# Editing a minibinder against ENY2

The target is the transcription and mRNA export factor ENY2, from Rhabditida.

Target sequence: MSTSGQPVTKAALERRFIESGEGDRMKELLLQRLRETGWVEEVENMCRNVIQTKGIEQVTLEEVVAEVKGQARRAVPDEVKRELMQNIRTFLQQESGIADL

Starting binder: MSFFELFKALEKFKGLPPKNEADLPRFISVVIKILVMNLVFYFFLDYLDPDFAERLREEEKKKKKKKKKKKKK

Computed backbone of the complex, before any changes:
């Protein structure tokens, strides 16, 4: 939210998403689902490969995340993507002013 | 405030570089948590913003006409 009196903005929704605990809830839900599908094991291997290539002494957290994030995103099963999108839609309906007034 | 600020907070808390191969499980666990949060916000932003929605409409038009041209990114 850049100032007062505006419609819901991206930044305001991001802030509400984090502050309300929905971000953490969806993160944990997503992690559970990804663990169940084997995604976590795949991404662990991707991380190990990056670390091996760069050297344990040369690697940083940001660097590994940056190298892996695209491939990790593509590895997400479509079913898990759909479930996450459904949860996001529900949150946005609650926050974006779809009121039951 | 954005997922970038959340990423920085996670990095400071548990994101120390690995000391040796025995430390890799801890380090990779932190990477995975950050990646999952990144996924949440990546898909979250797909739905959110008039600016983002406008960019999506432009990309959809481009995809319909030249599916291969913008997919590289």

All structures and binding effects here are computer predictions, not measurements.

## Round 1: N20S and F41L

The binder's loop residue Asn20 grazes target Ile56, while Phe41, in its second helix, rests against target Phe17 and Ile18. Should N20S with F41L be considered a predicted gain in binding?

Result: No, predicted binding is neutral, so the starting design remains the parent sequence. Ser20 still grazes Ile56, and Leu41 keeps Phe17 but loses Ile18. A smaller hydrophobic side chain seems sufficient here.

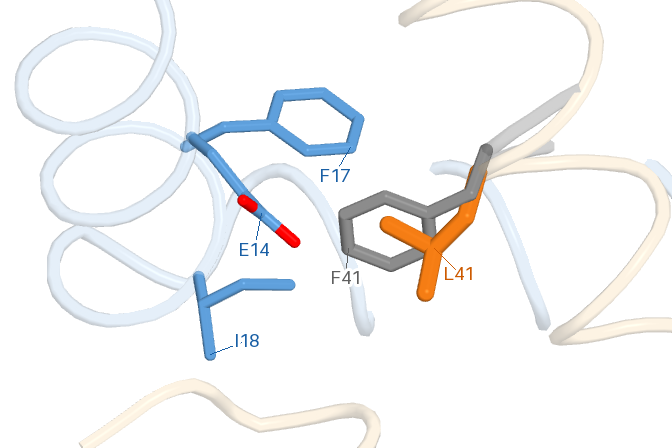
F41L near target Glu14, Phe17 and Ile18, with the old side chain gray, the new one orange and target residues blue. Each close-up shows one of several predicted models, with close polar atoms joined by dashes; the text goes by what most predictions agree on, which may be fewer bonds.

## Round 2: L35I and F44K

In the second helix, Leu35 touches target Lys69, and Phe44 nestles among target Leu13, Glu14, Phe17, Ile88 and Phe91. Is the L35I, F44K variant predicted to be a poorer binder than the parent sequence?

Result: No, it is modelled as equivalent and is not kept. Ile35 adds target Trp39 and Val68. Lys44 gives up much of the hydrophobic pocket but forms a salt bridge with Glu14, so gains and losses may cancel.

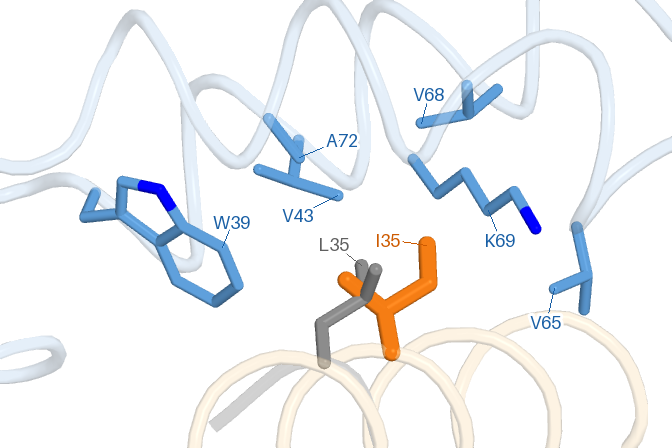
L35I with target Trp39, Val68, Lys69 and their neighbors.

## Round 3: I28M and L48M

Binder Ile28, in the second helix, meets target Glu44, Cys47 and Ile51. Leu48, in the following loop, meets target Lys10, Leu13 and Leu92. Does the version with I28M and L48M bind better in the prediction?

Result: No, the two are on par, and the parent sequence stays. Met28 trades Ile51 for target Arg48, and Met48 loses Leu92. Methionine, flexible and hydrophobic, appears an adequate substitute at both sites.

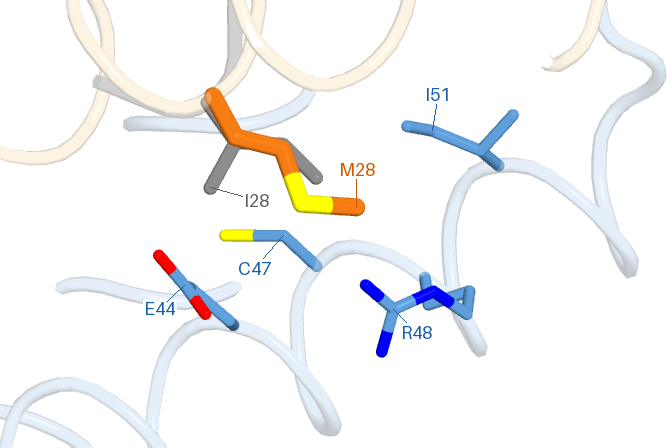
I28M beside target Glu44, Cys47, Arg48 and Ile51.

## Round 4: V31F and F41Y

Binder Val31 lies against target Cys47, Leu61 and Val64, and Phe41 against target Phe17 and Ile18. Are V31F and F41Y likely to gain or lose affinity?

Result: Likely neither; predicted affinity holds, and the edits are dropped. Phe31 additionally reaches target Val43, Val65 and Val68, but nearby binder residues Ile28 and Val30 lose contacts, perhaps offsetting that. Tyr41 exchanges its hydrophobic partners for a hydrogen bond to target Glu14.

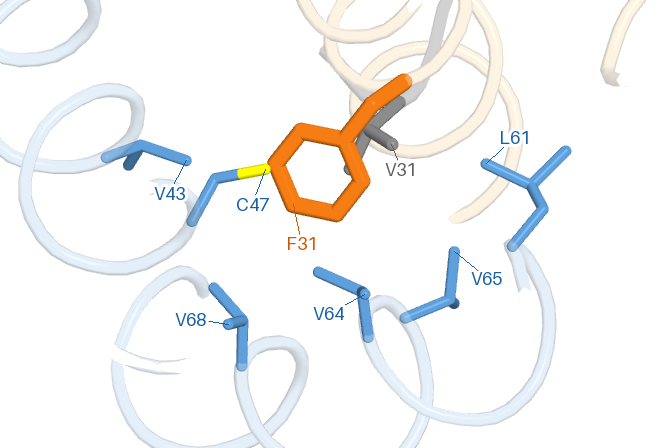
V31F among target Val43, Cys47, Leu61, Val64, Val65 and Val68.

## Round 5: Y42W and D46G

Late in the second helix, Tyr42 leans on target Arg73 and Asp46 brushes target Met85. True or false: Y42W with D46G is predicted to cost some binding.

Result: False; computed binding is retained, and the parent sequence stands. Trp42 also leans on Arg73, suggesting that either aromatic ring suits the arginine. Gly46 makes no lasting contact, but had little to lose.

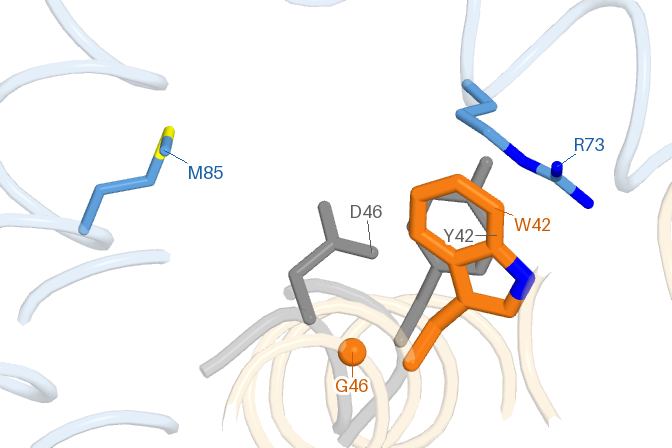
Y42W and D46G with target Arg73 and Met85.

## Round 6: F27K and F44L

Phe27, early in the second helix, sits against target Ile51, Thr60, Leu61 and Val64. Phe44 occupies the pocket around target Phe17. Should F27K with F44L count as a predicted gain?

Result: No, the pair is predicted to lose binding and is discarded. No reliable bound structure emerges to supply new contacts. Since position 44 has already tolerated lysine, a charge in the hydrophobic patch around position 27 is the likelier cause, though neither edit is tested alone.

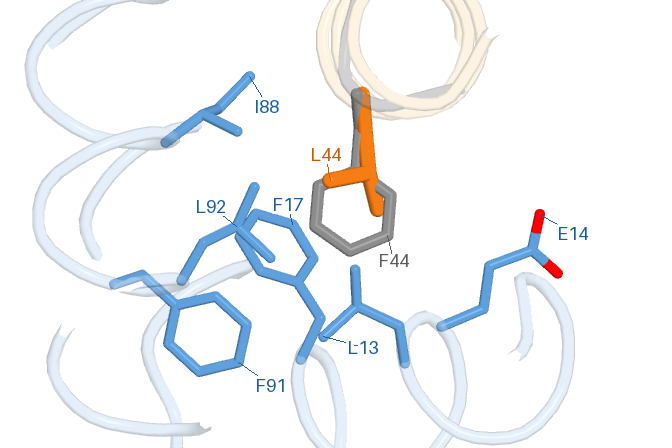
F44L with target Leu13, Glu14, Phe17, Ile88, Phe91 and Leu92.

## Round 7: F44E

This edit changes only binder Phe44, whose ring touches target Leu13, Glu14, Phe17, Ile88 and Phe91. Is F44E predicted to be a poorer binder?

Result: No, it comes out equivalent and is not adopted. Glu44 keeps only Leu13. The contacts don't explain why so much packing can go, but the tolerance strengthens the suspicion of F27K in round 6.

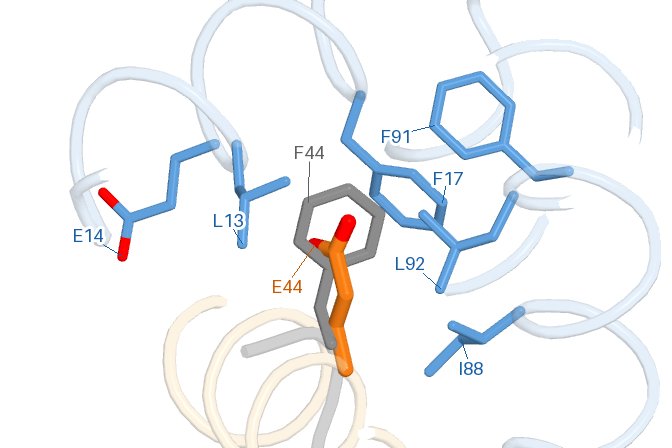
F44E amid target Leu13, Glu14, Phe17, Ile88, Phe91 and Leu92.

## Round 8: V40I

Val40, in the binder's second helix, touches target Phe17, Met26 and Lys27. Does V40I make a better binder in the model?

Result: No, it is on par with the parent sequence, which stays. The extra carbon reaches target Leu30, while binder Val36 loses target Leu31. There seems to be room for isoleucine, but no net reward.

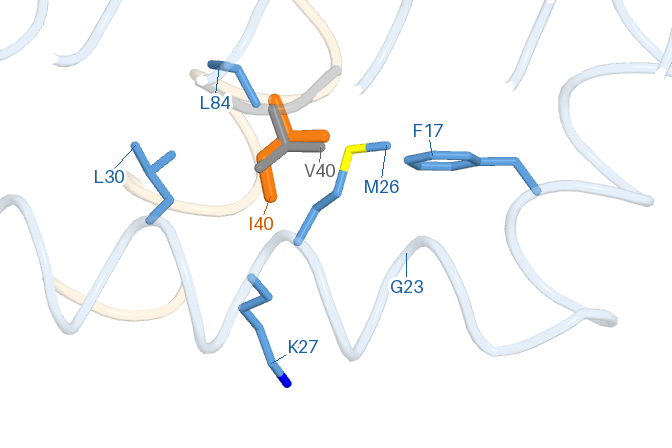
V40I near target Phe17, Met26, Lys27 and Leu30.

## Round 9: S2T and N38S

Ser2, at the binder's N-terminus, has no stable target contact, and Asn38, in the second helix, just skims target Val65. Are S2T and N38S likely to raise or lower affinity?

Result: Likely neither; computed affinity holds, and neither edit is kept. Thr2 brushes target Glu14 and Ser38 has no steady partner. These small polar swaps probably sit too far out to matter.

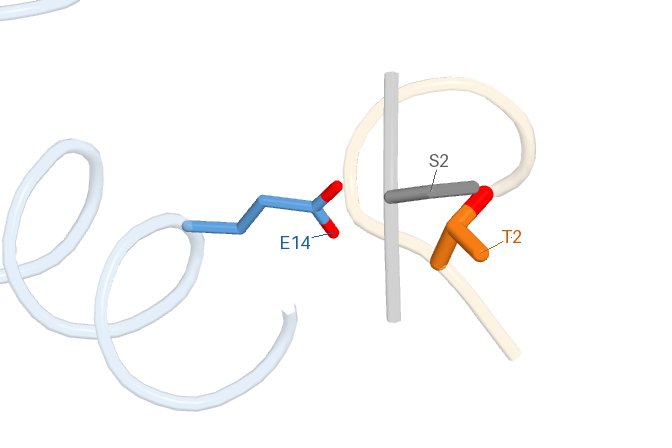
S2T near target Glu14.

## Round 10: F27P and L35G

Within the second helix, Phe27 covers the patch around target Ile51 and Leu61, and Leu35 touches target Lys69. True or false: F27P with L35G is predicted to cost binding.

Result: True, the predicted loss is large, and the pair is rejected. The model finds no trustworthy bound arrangement. Proline interrupts helical hydrogen bonding and glycine loosens the backbone, so together they may undermine the helix while also removing hydrophobic side chains.

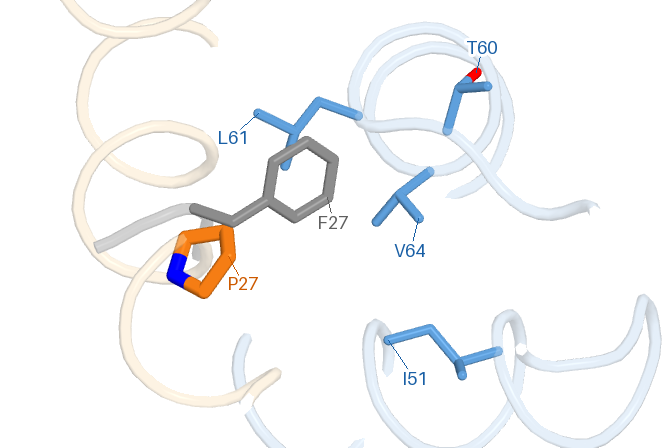
F27P with target Ile51, Thr60, Leu61 and Val64.

## Round 11: L45P and Y47H

At the end of the second helix, Leu45 touches target Glu14. Tyr47 lies on target Met85, Ile88, Arg89 and Leu92, and hydrogen-bonds to Arg89. Should L45P with Y47H be considered a predicted gain?

Result: No, modelled binding is neutral, and the parent sequence is unchanged. Pro45 touches target Lys10, and His47 holds no steady contact. A new hydrogen bond from binder Tyr42 to target Arg73 may compensate, and proline may be less disruptive near the helix's end.

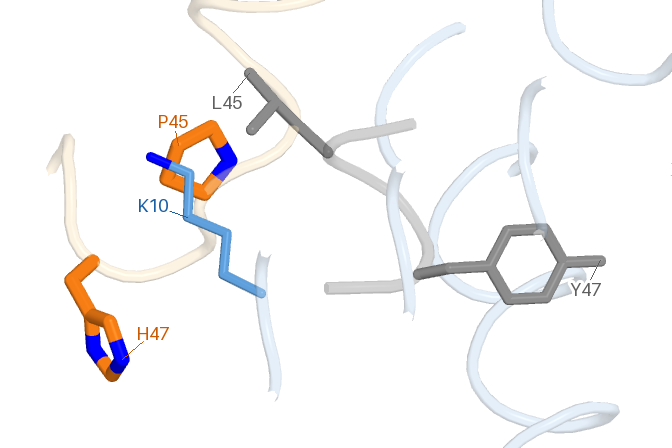
Y47H and L45P with target Lys10, the old binder overlaid on the new pose.

## Round 12: A53M

Ala53, in the binder's third helix, makes no sustained contact with the target. Is A53M predicted to be a poorer binder?

Result: No, it is predicted to bind better and becomes the parent sequence. Met53 settles against target Val8, Thr9, Lys10 and Leu13, where a loop leads into a helix. The long hydrophobic side chain probably covers surface that alanine cannot reach. Binder Leu48 also gains a backbone hydrogen bond with Lys10, and binder Ile32 picks up target Trp39 and Val43.

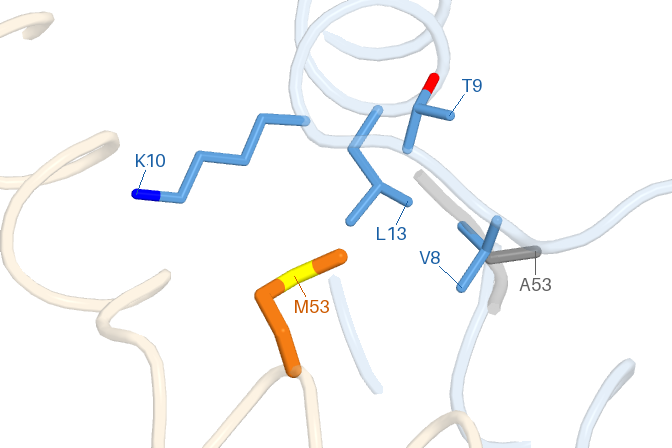
A53M with target Val8, Thr9, Lys10 and Leu13, the old binder overlaid on the new pose.

## Round 13: F7M and E59P

Neither Phe7, in the first helix, nor Glu59, in the third, steadily touches the target. Do F7M and E59P give a better predicted binder than the A53M parent sequence?

Result: No, the variant is modelled as poorer and is dropped. Neither new residue engages the target, and binder Ile32 loses target Trp39 and Val43. Proline might distort the helix carrying Met53, but F7M could also contribute.

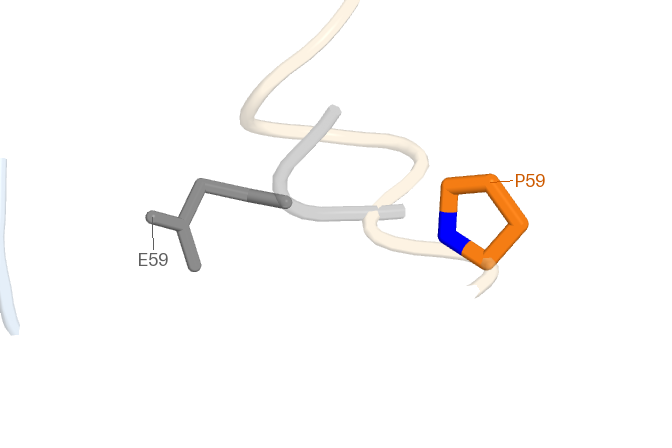
E59P, with the old binder overlaid on the new pose and no target residue close enough to draw.

## Round 14: I28A and L48E

Binder Ile28 touches target Glu44, Cys47 and Ile51. Leu48 contacts target Lys10, Leu13 and Leu92, with its backbone hydrogen bond to Lys10. Are I28A and L48E likely to gain or lose affinity?

Result: Likely to lose it, by the prediction, so both are discarded. Ala28 only grazes Glu44. Glu48 forms a salt bridge with Lys10 but gives up Leu13 and Leu92. Methionines were tolerated here in round 3, suggesting that at least one site needs hydrophobic bulk.

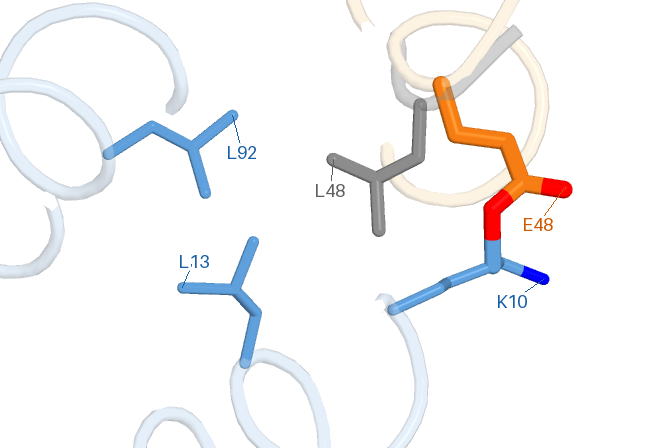
L48E beside target Lys10, Leu13 and Leu92.

## Round 15: L6A

Leu6, in the binder's first helix, has no regular target partner. True or false: L6A is predicted to cost binding.

Result: False; modelled binding is retained, and the parent sequence stays. Ala6 is also out of contact, which likely explains the indifference.

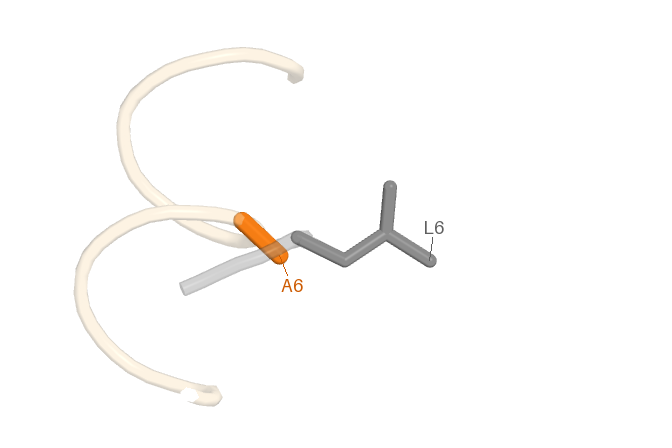
L6A, with no target residue near enough to draw.

## Round 16: S2G

In the current parent sequence, Ser2 lightly brushes target Glu14. Should S2G be considered a predicted gain?

Result: No, computed binding is neutral, and the edit is not kept. Gly2 loses that faint contact. As with threonine earlier, this side chain seems to matter little.

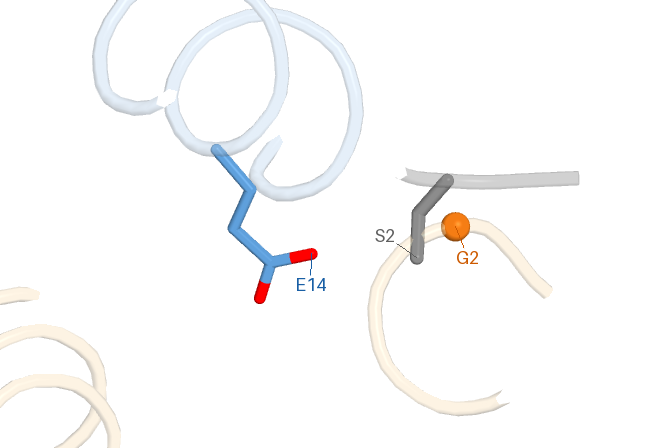
S2G near target Glu14.

## Round 17: F4L and F41L

Phe4, in the first helix, makes no steady target contact, while Phe41 now touches target Glu14, Phe17 and Ile18. Is the F4L, F41L variant predicted to be a poorer binder?

Result: No, it is predicted to bind better, and both edits join the parent sequence. Leu41 keeps Phe17 and Ile18, and Leu4 stays out of contact. Nearby, binder Phe3 meets target Gly23, and backbone hydrogen bonds link Phe3 to target Asp24 and binder Met1 to target Lys27. Smaller side chains may let the N-terminus settle onto the target. F41L was part of a neutral pair in round 1, so the gain may depend on F4L or A53M.

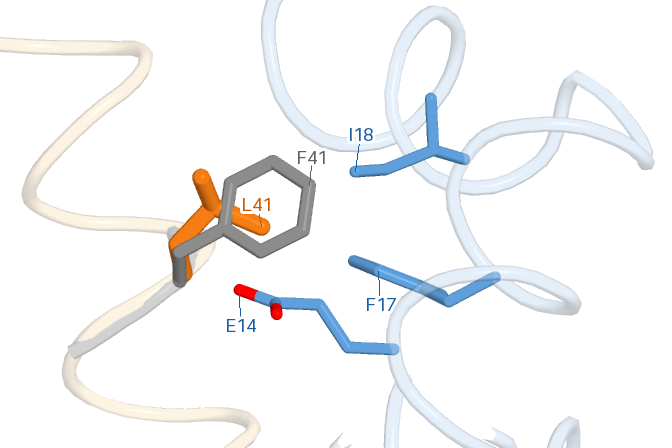
F41L alongside target Glu14, Phe17 and Ile18.

## Round 18: L35V and N38E

Binder Leu35 now rests on target Val65 and Lys69, and Asn38, a helical turn away, skims Val65. Does the version with L35V and N38E bind better in the prediction?

Result: Yes, it is the better predicted binder, and both edits are carried forward. Val35 contacts target Trp39, while Glu38 forms a salt bridge with Lys69. Binder Leu16 also gains a backbone-to-backbone hydrogen bond with target Leu61. Giving the lysine an acidic partner and the tryptophan a hydrophobic one plausibly helps, though the edits' shares cannot be separated.

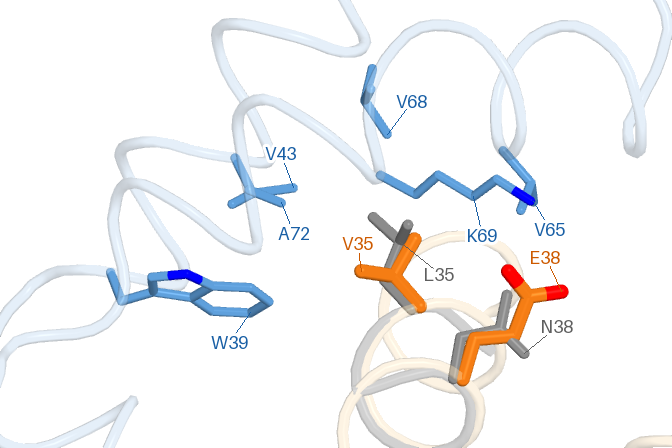
L35V and N38E with target Trp39, Val65, Lys69 and their neighbors.

## The final design

The best design carries F4L, L35V, N38E, F41L and A53M. It is predicted to bind far better than the starting binder, with a confidently modelled interface.

Final sequence: MSFLELFKALEKFKGLPPKNEADLPRFISVVIKIVVMELVLYFFLDYLDPDFMERLREEEKKKKKKKKKKKKK

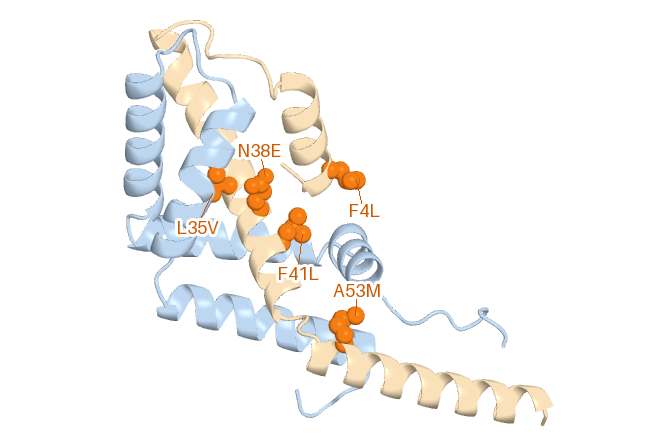
The final complex, with the target pale blue, the binder pale orange and side chains that differ from the start as orange spheres.

## What ENY2 wants from a binder

The predictions favor a long hydrophobic helix laid across the target's helices. Binder Phe27, Ile28 and Val31 cover the patch around target Cys47, Ile51, Leu61 and Val64, while Val36 and Val40 meet the stretch from target Met26 to Leu31. Phe44 and Tyr47 also pack extensively, yet tolerate polar replacements.

Beyond that helix, the predictions favor hydrophobic side chains at binder positions 48 and 53, facing target Lys10 and Leu13. Met53 is the only edit to improve predicted binding alone. Leucines at positions 4 and 41 are favored as a pair, as are valine at 35, by target Trp39, and glutamate at 38, by target Lys69.

The predicted losses, all from paired edits, argue against charge or proline at binder position 27, proline or glycine deep within a helix, and stripping hydrophobic bulk from positions 28 and 48 together.